Side-chain choices for a nanobody against a bacterial nucleotidyltransferase domain

The target is a bacterial polymerase beta nucleotidyltransferase domain-containing protein.

Target sequence: MNQFGISDKSFQLLLDTFIHYTQVEEVILFGSRAKGNYKKGSDIDLAIKGKECSASLALTLQSYINEELPIPYTVDVIDYNSLNHKELKEHIDRVGIKFYKR

Starting nanobody, numbered sequentially rather than by an antibody scheme: QVQLVESGGGLVQPGGSLRLSCVASGFDDDGNSVQIYGWFRQAPGKEREGLSRIIVTVVILTSYSDSVKGRFTISRDNAKNTVYLQMNSLKPEDTAVYYCARGKGAGLDESDYDYWGQGTQVTVSS

The predicted pose of the binder on its target:
């Protein structure tokens, strides 16, 4: 169990997923697990970045991760560049932790 | 331009120890938060087998094959761009050429690795 409350097995499965999607250039962990105030049931909140990323790709990744991977977490995946809400972008910029970068 | 260079091989008695080093150079890690290195070996007449793998990101993840688990330890020194394989309790069946590899997959299969060193010989013999 790492400092984000994510098991090594689950962390590796998430990394393997993003490694295989070359459109994904960077993944940022945000939310309570990035801030360190998470609870056992907290989501894993991930933002993807890349020139070829889209909201559609984020939803595809989110669905794959939650439906196909044997992990005991609910994972939210959003596309950073598709965000129009200033507050969420500011949160990610302020507290986000680099989860993966290609 | 990219290069992996293994060192630390040699002749050792059964039960002895060796530490292998792999110096990585020429990789553009300024924008890369994930680094994946593996150690492999190939004995004469056998297929190359994966021994251990380290993933370096915001956390460090290690994995070992059953044949070396508990005897071998993989580690990384970020300041020296060096990956190590500490080998303890060496046996004659550990005799092989040992390879360092860097890749984009998280497993112990050769297909997960794109870059390879030239290898270093380890001989365990009384």
């Amino acid at each position: 169990m790492n400092q984000f409350g994510i098991s090594d097995k689950s962390f590796q499965l998430l990394l393997d997923t993003f490694i295989h999607y070359t459109q994904v250039e960077e993944v940022i962990l945000f939310g309570s697990r990035a801030k360190g105030n998470y609870k056992k049931g907290s989501d894993i909140d991930l933002a993807i970045k890349g020139k070829e990323c889209s909201a559609s790709l984020a939803l595809t990744l989110q669905s794959y991760i939650n439906e196909e991977l044997p992990i005991p977490y609910t994972v939210d995946v959003i596309d950073y560049n598709s965000l129009n809400h200033k507050e969420l972008k500011e949160h990610i910029d302020r507290v986000g932790i680099k989860f993966y970068k290609r | 331009q990219v290069q992996l260079v293994e060192s630390g091989g040699g002749l050792v008695q059964p039960g002895g120890s060796l530490r292998l080093s792999c110096v990585a150079s020429g990789f553009d890690d300024d924008g890369n938060s994930v680094q994946i290195y593996g150690w492999f070996r190939q004995a004469p007449g056998k297929e190359r087998e994966g021994l251990s793998r380290i993933i370096v990101t915001v956390v460090i993840l290690t994995s070992y094959s059953d044949s070396v688990k508990g005897r071998f330890t993989i580690s990384r020194d970020n300041a020296k761009n060096t990956v190590y394989l500490q080998m303890n309790s060496l046996k004659p069946e550990d005799t092989a050429v040992y390879y360092c590899a860097r890749g984009k997959g998280a497993g112990l299969d050769e297909s997960d690795y794109d870059y390879w060193g030239q290898g270093t010989q380890v001989t365990v013999s009384s």

All structures and outcomes here are computed predictions, and none has been checked by experiment.

Problem 1. How does N32S/R53P/A106L, one mutation in each CDR, compare with the start?

Solution. It scores below the start, which is retained. Neither design is placed reliably on the target, so contacts cannot explain the difference.

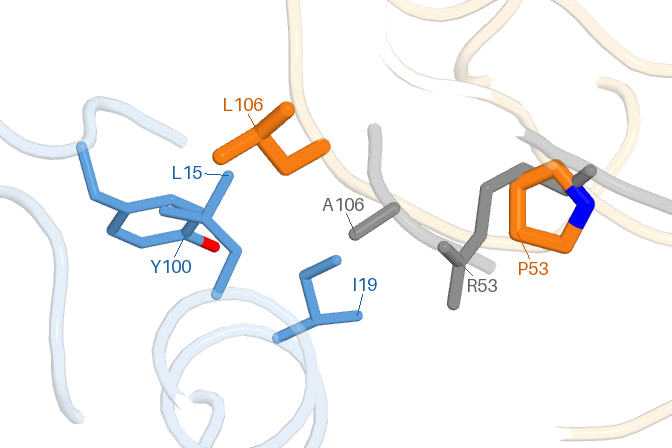
A106L and R53P near target Leu15, Ile19 and Tyr100, with the old binder overlaid on the new pose (old side chains gray, new ones orange, target residues blue). The close-ups each come from a single predicted structure, whose polar contacts are dashed; some don't hold up in repeat predictions, and the text doesn't count them.

Problem 2. What does A106L in CDR3 do alone?

Solution. It outperforms the start in silico and becomes the best design so far. The nanobody now has a defined pose, with its Leu106 against the target's helical Leu15, Asp16 and Ile19. Leucine probably covers a hydrophobic patch that alanine is too short to fill. By inference, N32S, R53P or both cancel this benefit in round 1.

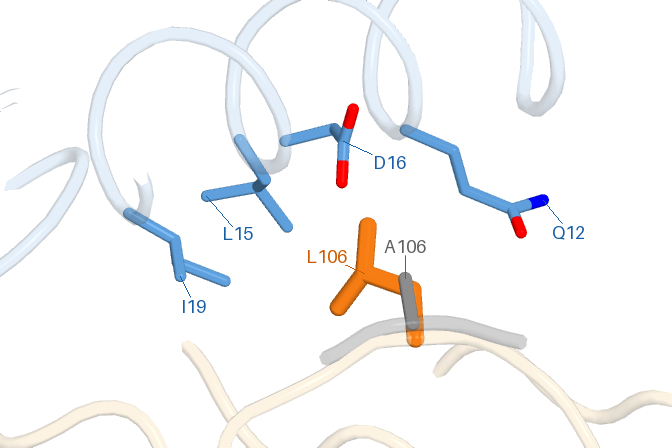
A106L beside target Gln12, Leu15, Asp16 and Ile19.

Problem 3. What follows from N32T in CDR1?

Solution. The result is about level with the best design so far, and Asn32 stays. That asparagine rests against target Lys98, whereas threonine only grazes target Lys101. The exchange seems to matter little.

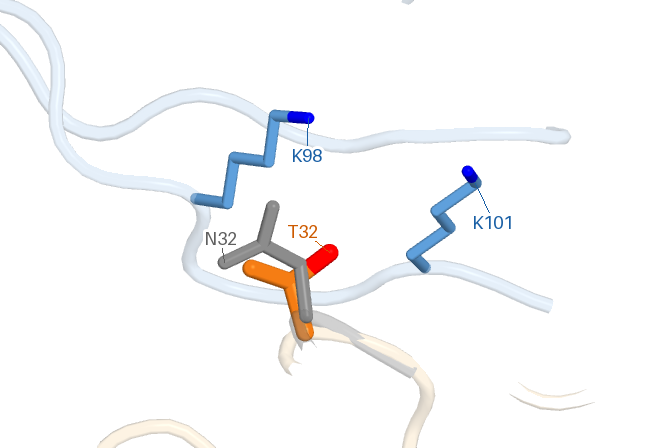
N32T with target Lys98 and Lys101.

Problem 4. How does S33M/I55L, spanning CDR1 and CDR2, fare?

Solution. The modelled interface deteriorates, and the pair is dropped. Met33 trades serine's light contact with target Lys101 and Arg102 for packing against Lys98. Leu55 presses on target Leu15, which Ile55 only brushes, while binder Leu106 loses its contact there. The two binder leucines may compete for one surface, but this round cannot separate the mutations.

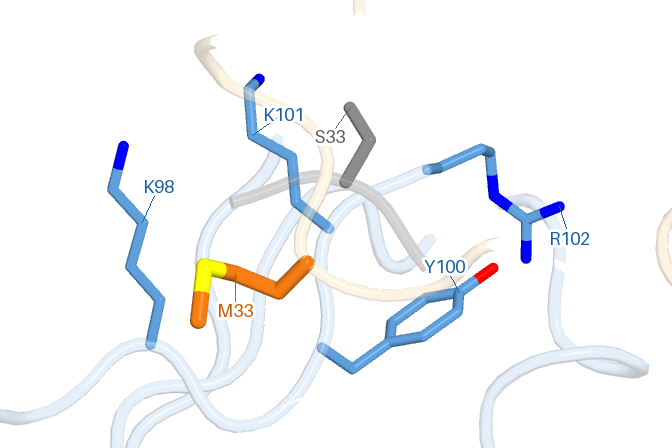
S33M among target Lys98, Tyr100, Lys101 and Arg102.

Problem 5. What happens when L106D puts a charge in CDR3?

Solution. The variant scores far below the best design so far, so Leu106 is kept. Its packing against target Leu15, Asp16 and Ile19 gives way to an uncertain pose. Aspartate is probably costly to bury on this patch and may be repelled by Asp16.

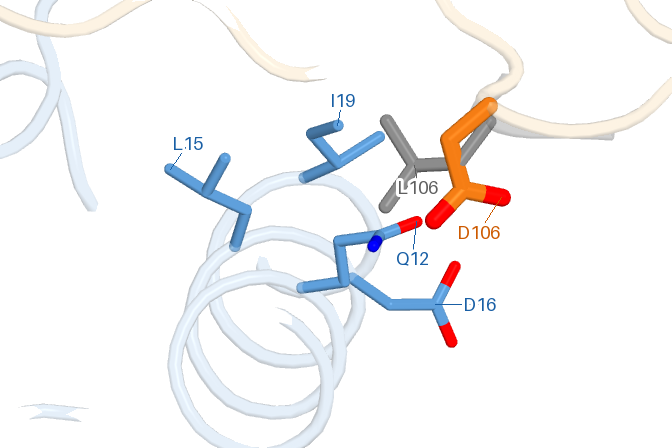
L106D overlaid on the earlier pose, facing target Leu15, Asp16 and Ile19.

Problem 6. Where does S33G/V34I/T57L, in CDR1 and CDR2, rank?

Solution. It is computed to be strongly unfavorable and is discarded. Beforehand, binder Val34 lies against target Tyr100 and shares a backbone hydrogen bond with Lys101, while binder Thr57 touches target Phe11 and hydrogen-bonds to the Phe99 backbone. Afterwards there is no dependable pose. Losing the threonine hydroxyl is a plausible cause, though either other mutation could contribute.

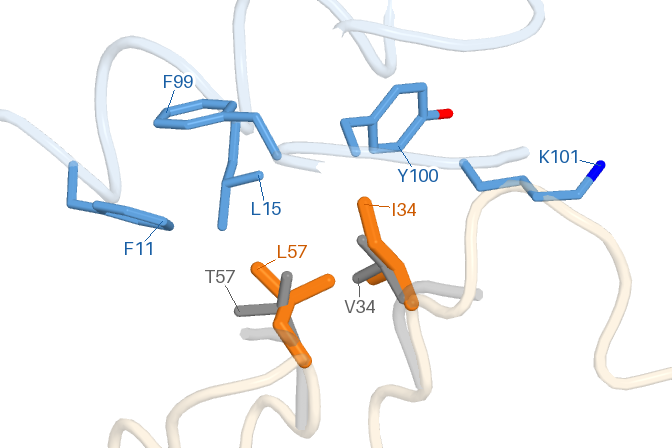
V34I and T57L superimposed on the earlier pose, near target Phe11, Phe99, Tyr100 and Lys101.

Problem 7. What is the effect of G31D in CDR1?

Solution. The design scores about the same, and the mutation is not adopted in this round. Neither glycine nor aspartate makes a persistent target contact here, so the added charge apparently has no partner.

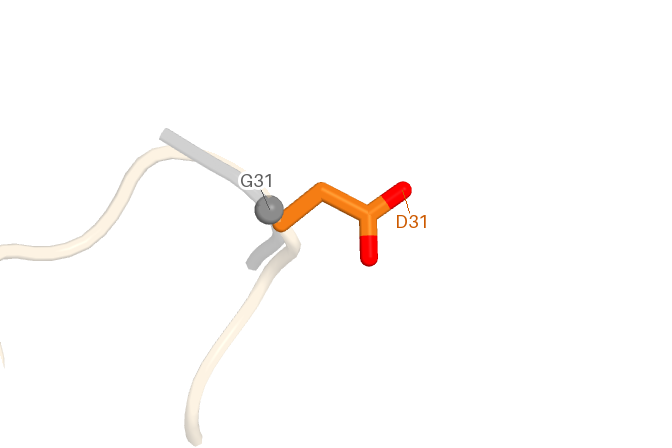
G31D, with no target residue near enough to draw.

Problem 8. How does S33G/L61V, in CDR1 and CDR2, perform?

Solution. It underperforms by a wide margin in silico and is set aside. Binder Leu61 lies along the target's helical Asp8 and Gln12, and binder Ser33 skims the target's C-terminus, but the variant cannot be placed with confidence. Valine's shorter reach or glycine's flexibility could be responsible.

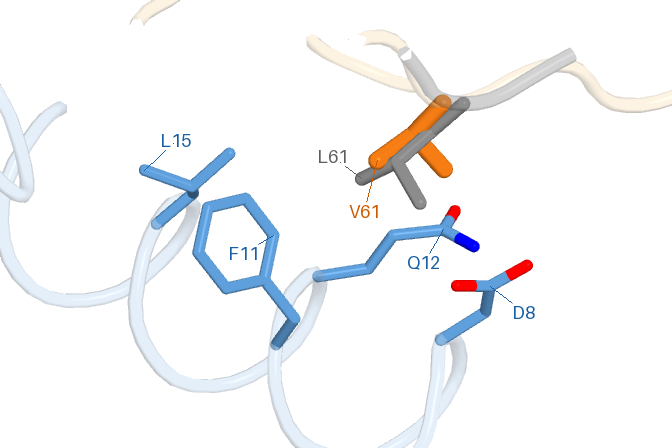
L61V near target Asp8, Phe11, Gln12 and Leu15.

Problem 9. What does V58Y do in CDR2?

Solution. The modelled interface deteriorates sharply, and Val58 stays. The valine nestles among target Phe4, Phe11 and Ile97, whereas the tyrosine variant has no reliable pose. This hydrophobic cluster probably lacks room for a large ring with a polar tip.

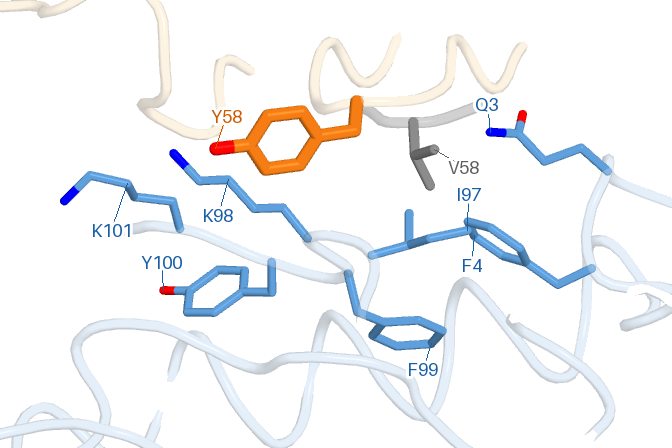
V58Y with target residues including Phe4, Ile97 and Phe99.

Problem 10. How does R53Q/V59K/K104W, across CDR2 and CDR3, compare?

Solution. It scores far below the best design so far and is not kept. In the parent, Arg53 hydrogen-bonds to target Gln12, Val59 contacts target Asn2, Phe4 and Phe11, and Lys104 just reaches target Ile19. The variant's placement is uncertain. A charged lysine beside two phenylalanines is one suspect, but the shorter Gln53 and bulky Trp104 cannot be excluded.

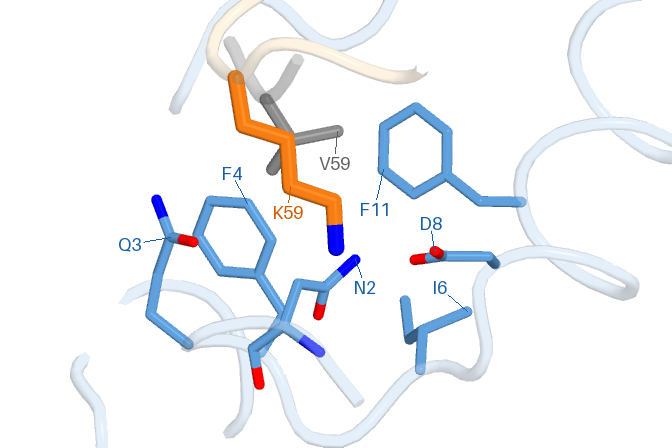
V59K laid over the earlier pose, near target Asn2, Phe4 and Phe11.

Problem 11. What comes of N32G/V59I, in CDR1 and CDR2?

Solution. The modelled interface improves, and both mutations are carried forward. Gly32 keeps only glancing contact with target Lys98 and Lys101, but its neighbor Gly31 gains a backbone hydrogen bond to Lys98. Ile59 retains valine's contacts with target Asn2 and Phe11 and loses Phe4. Glycine may let CDR1 settle more comfortably, although neither mutation is tested alone.

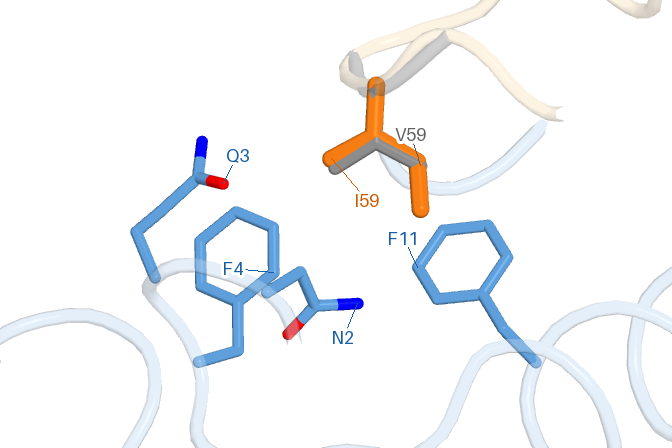
V59I beside target Asn2, Gln3, Phe4 and Phe11.

Problem 12. What happens when I55V trims a CDR2 side chain?

Solution. The change is computed to be favorable and joins the best design so far. Ile55 lightly touches target Gln12 and Leu15, and Val55 brushes only Leu15. These contacts do not explain the gain, though a smaller residue might ease crowding.

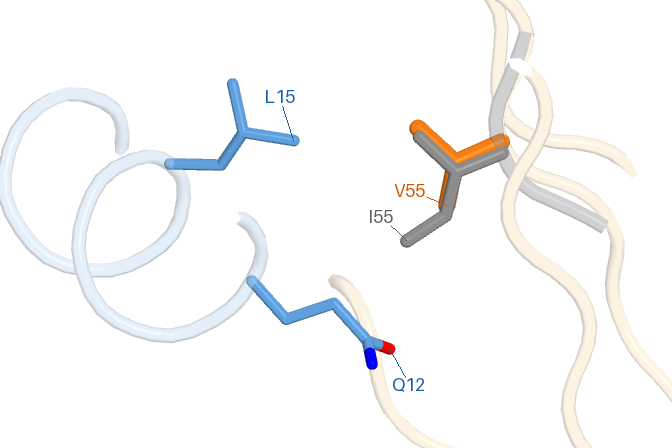
I55V next to target Gln12 and Leu15.

Problem 13. How does L61V in CDR2 fare by itself?

Solution. It underperforms severely in silico, so Leu61 remains. Packing against target Asp8 and Gln12 is again replaced by an unresolved pose, suggesting that leucine's reach or shape is needed. This mutation could account for round 8 without any contribution from S33G.

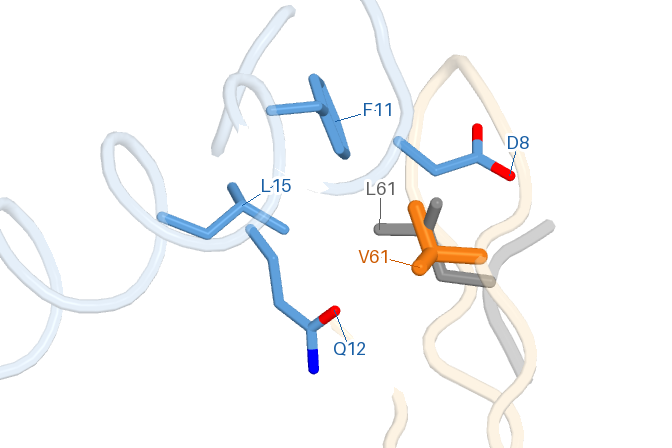
L61V with target Asp8, Phe11, Gln12 and Leu15.

Problem 14. What is the result of S33D in CDR1?

Solution. It scores far below the best design so far and is rejected. Where serine only skims target Lys101 and Arg102, aspartate forms a salt bridge with Lys101. However, binder Val34 loses its backbone hydrogen bond to that same lysine. The charge pair seems to come at the expense of a more valuable backbone alignment.

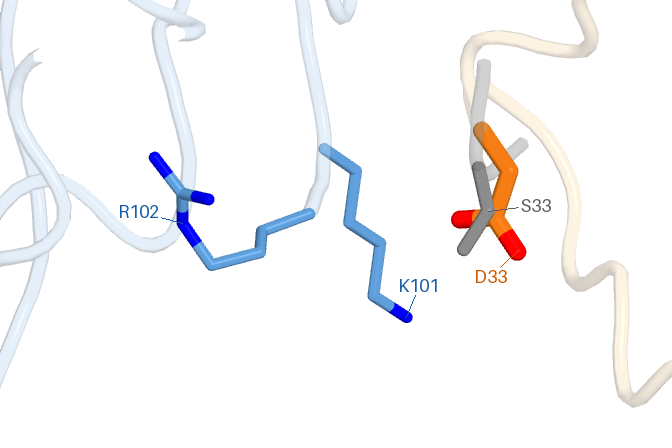
S33D beside target Lys101 and Arg102.

Problem 15. What does S33M alone do at that position?

Solution. It is computed to be highly unfavorable, and Ser33 stays. Methionine makes fuller contact with target Arg102 than serine does, so the contacts offer no clear reason. Together with S33D, the result suggests that this position tolerates larger side chains poorly.

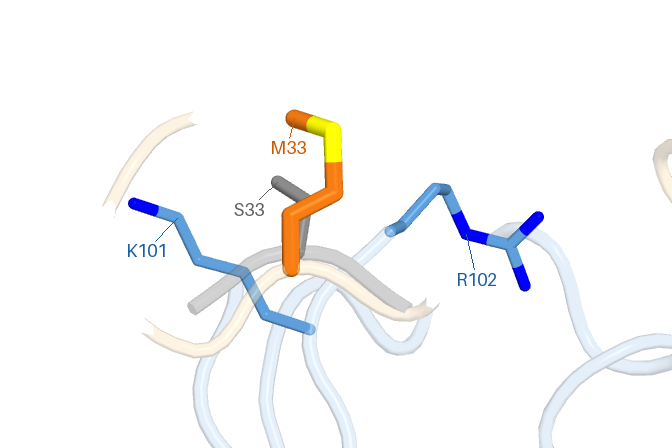
S33M beside target Lys101 and Arg102.

Problem 16. How does G31D/V56I/I59V, in CDR1 and CDR2, rank?

Solution. It scores above the best design so far, and all three mutations are kept. Asp31 preserves the backbone hydrogen bond to target Lys98 and adds packing and a salt bridge with Lys101. Val59 regains target Phe4, while binder residue 56 has no lasting target contact in either form. Gly32 may now help Asp31 reach a partner it lacks in round 7, but no single mutation can be credited.

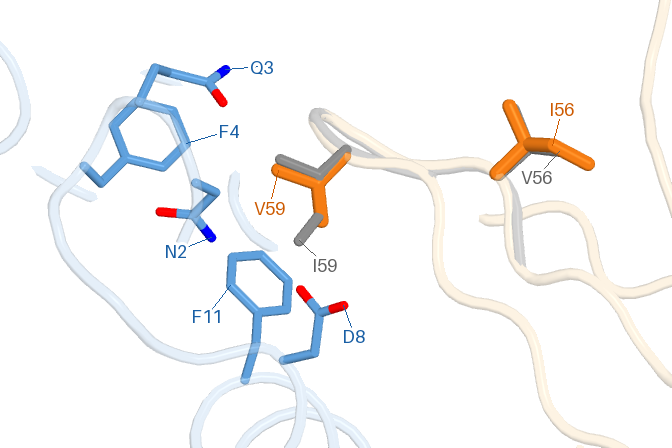
I59V and V56I, with target Asn2, Phe4, Asp8 and Phe11.

The best design overall comes from round 16. It carries G31D/N32G/I55V/V56I/A106L, scores far above the start and has a confidently predicted interface.

Final sequence: QVQLVESGGGLVQPGGSLRLSCVASGFDDDDGSVQIYGWFRQAPGKEREGLSRIVITVVILTSYSDSVKGRFTISRDNAKNTVYLQMNSLKPEDTAVYYCARGKGLGLDESDYDYWGQGTQVTVSS

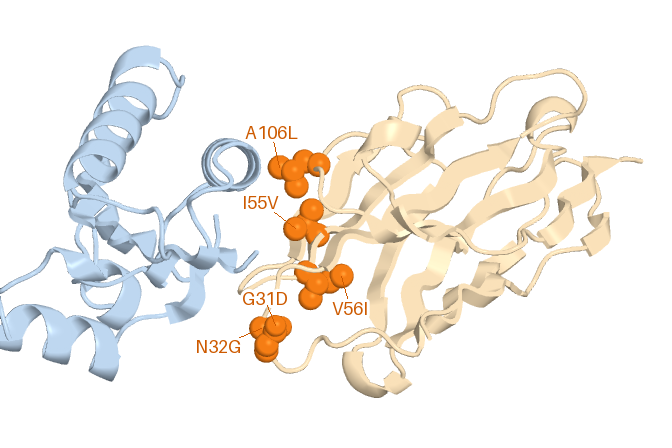
The whole final complex, with the target pale blue, the binder pale orange and side chains that differ from the start as orange spheres.

Against this target, the predictions favor hydrophobic side chains of well-matched size. Binder Leu106 covers the target helix around Leu15 and Ile19, and binder Leu61 reaches target Asp8 and Gln12. Compact valines at binder positions 58 and 59 fit the target's cluster of Phe4, Phe11 and Ile97, with isoleucine apparently tolerated at 59. At binder position 55, valine is preferred to isoleucine.

The favored model also has a set of polar contacts. Binder Arg53 hydrogen-bonds to target Gln12, and binder Thr57, Val34 and Ser33 bond to the target backbone at Phe99, Lys101 and Arg102, respectively. Binder Asp31, next to a flexible Gly32, engages target Lys98 and Lys101.

The predictions argue against aspartate at binder position 106, tyrosine at 58, valine at 61, and aspartate or methionine at 33. They also suggest that a new salt bridge is a poor trade when it disturbs the backbone pairing with the target's C-terminal strand.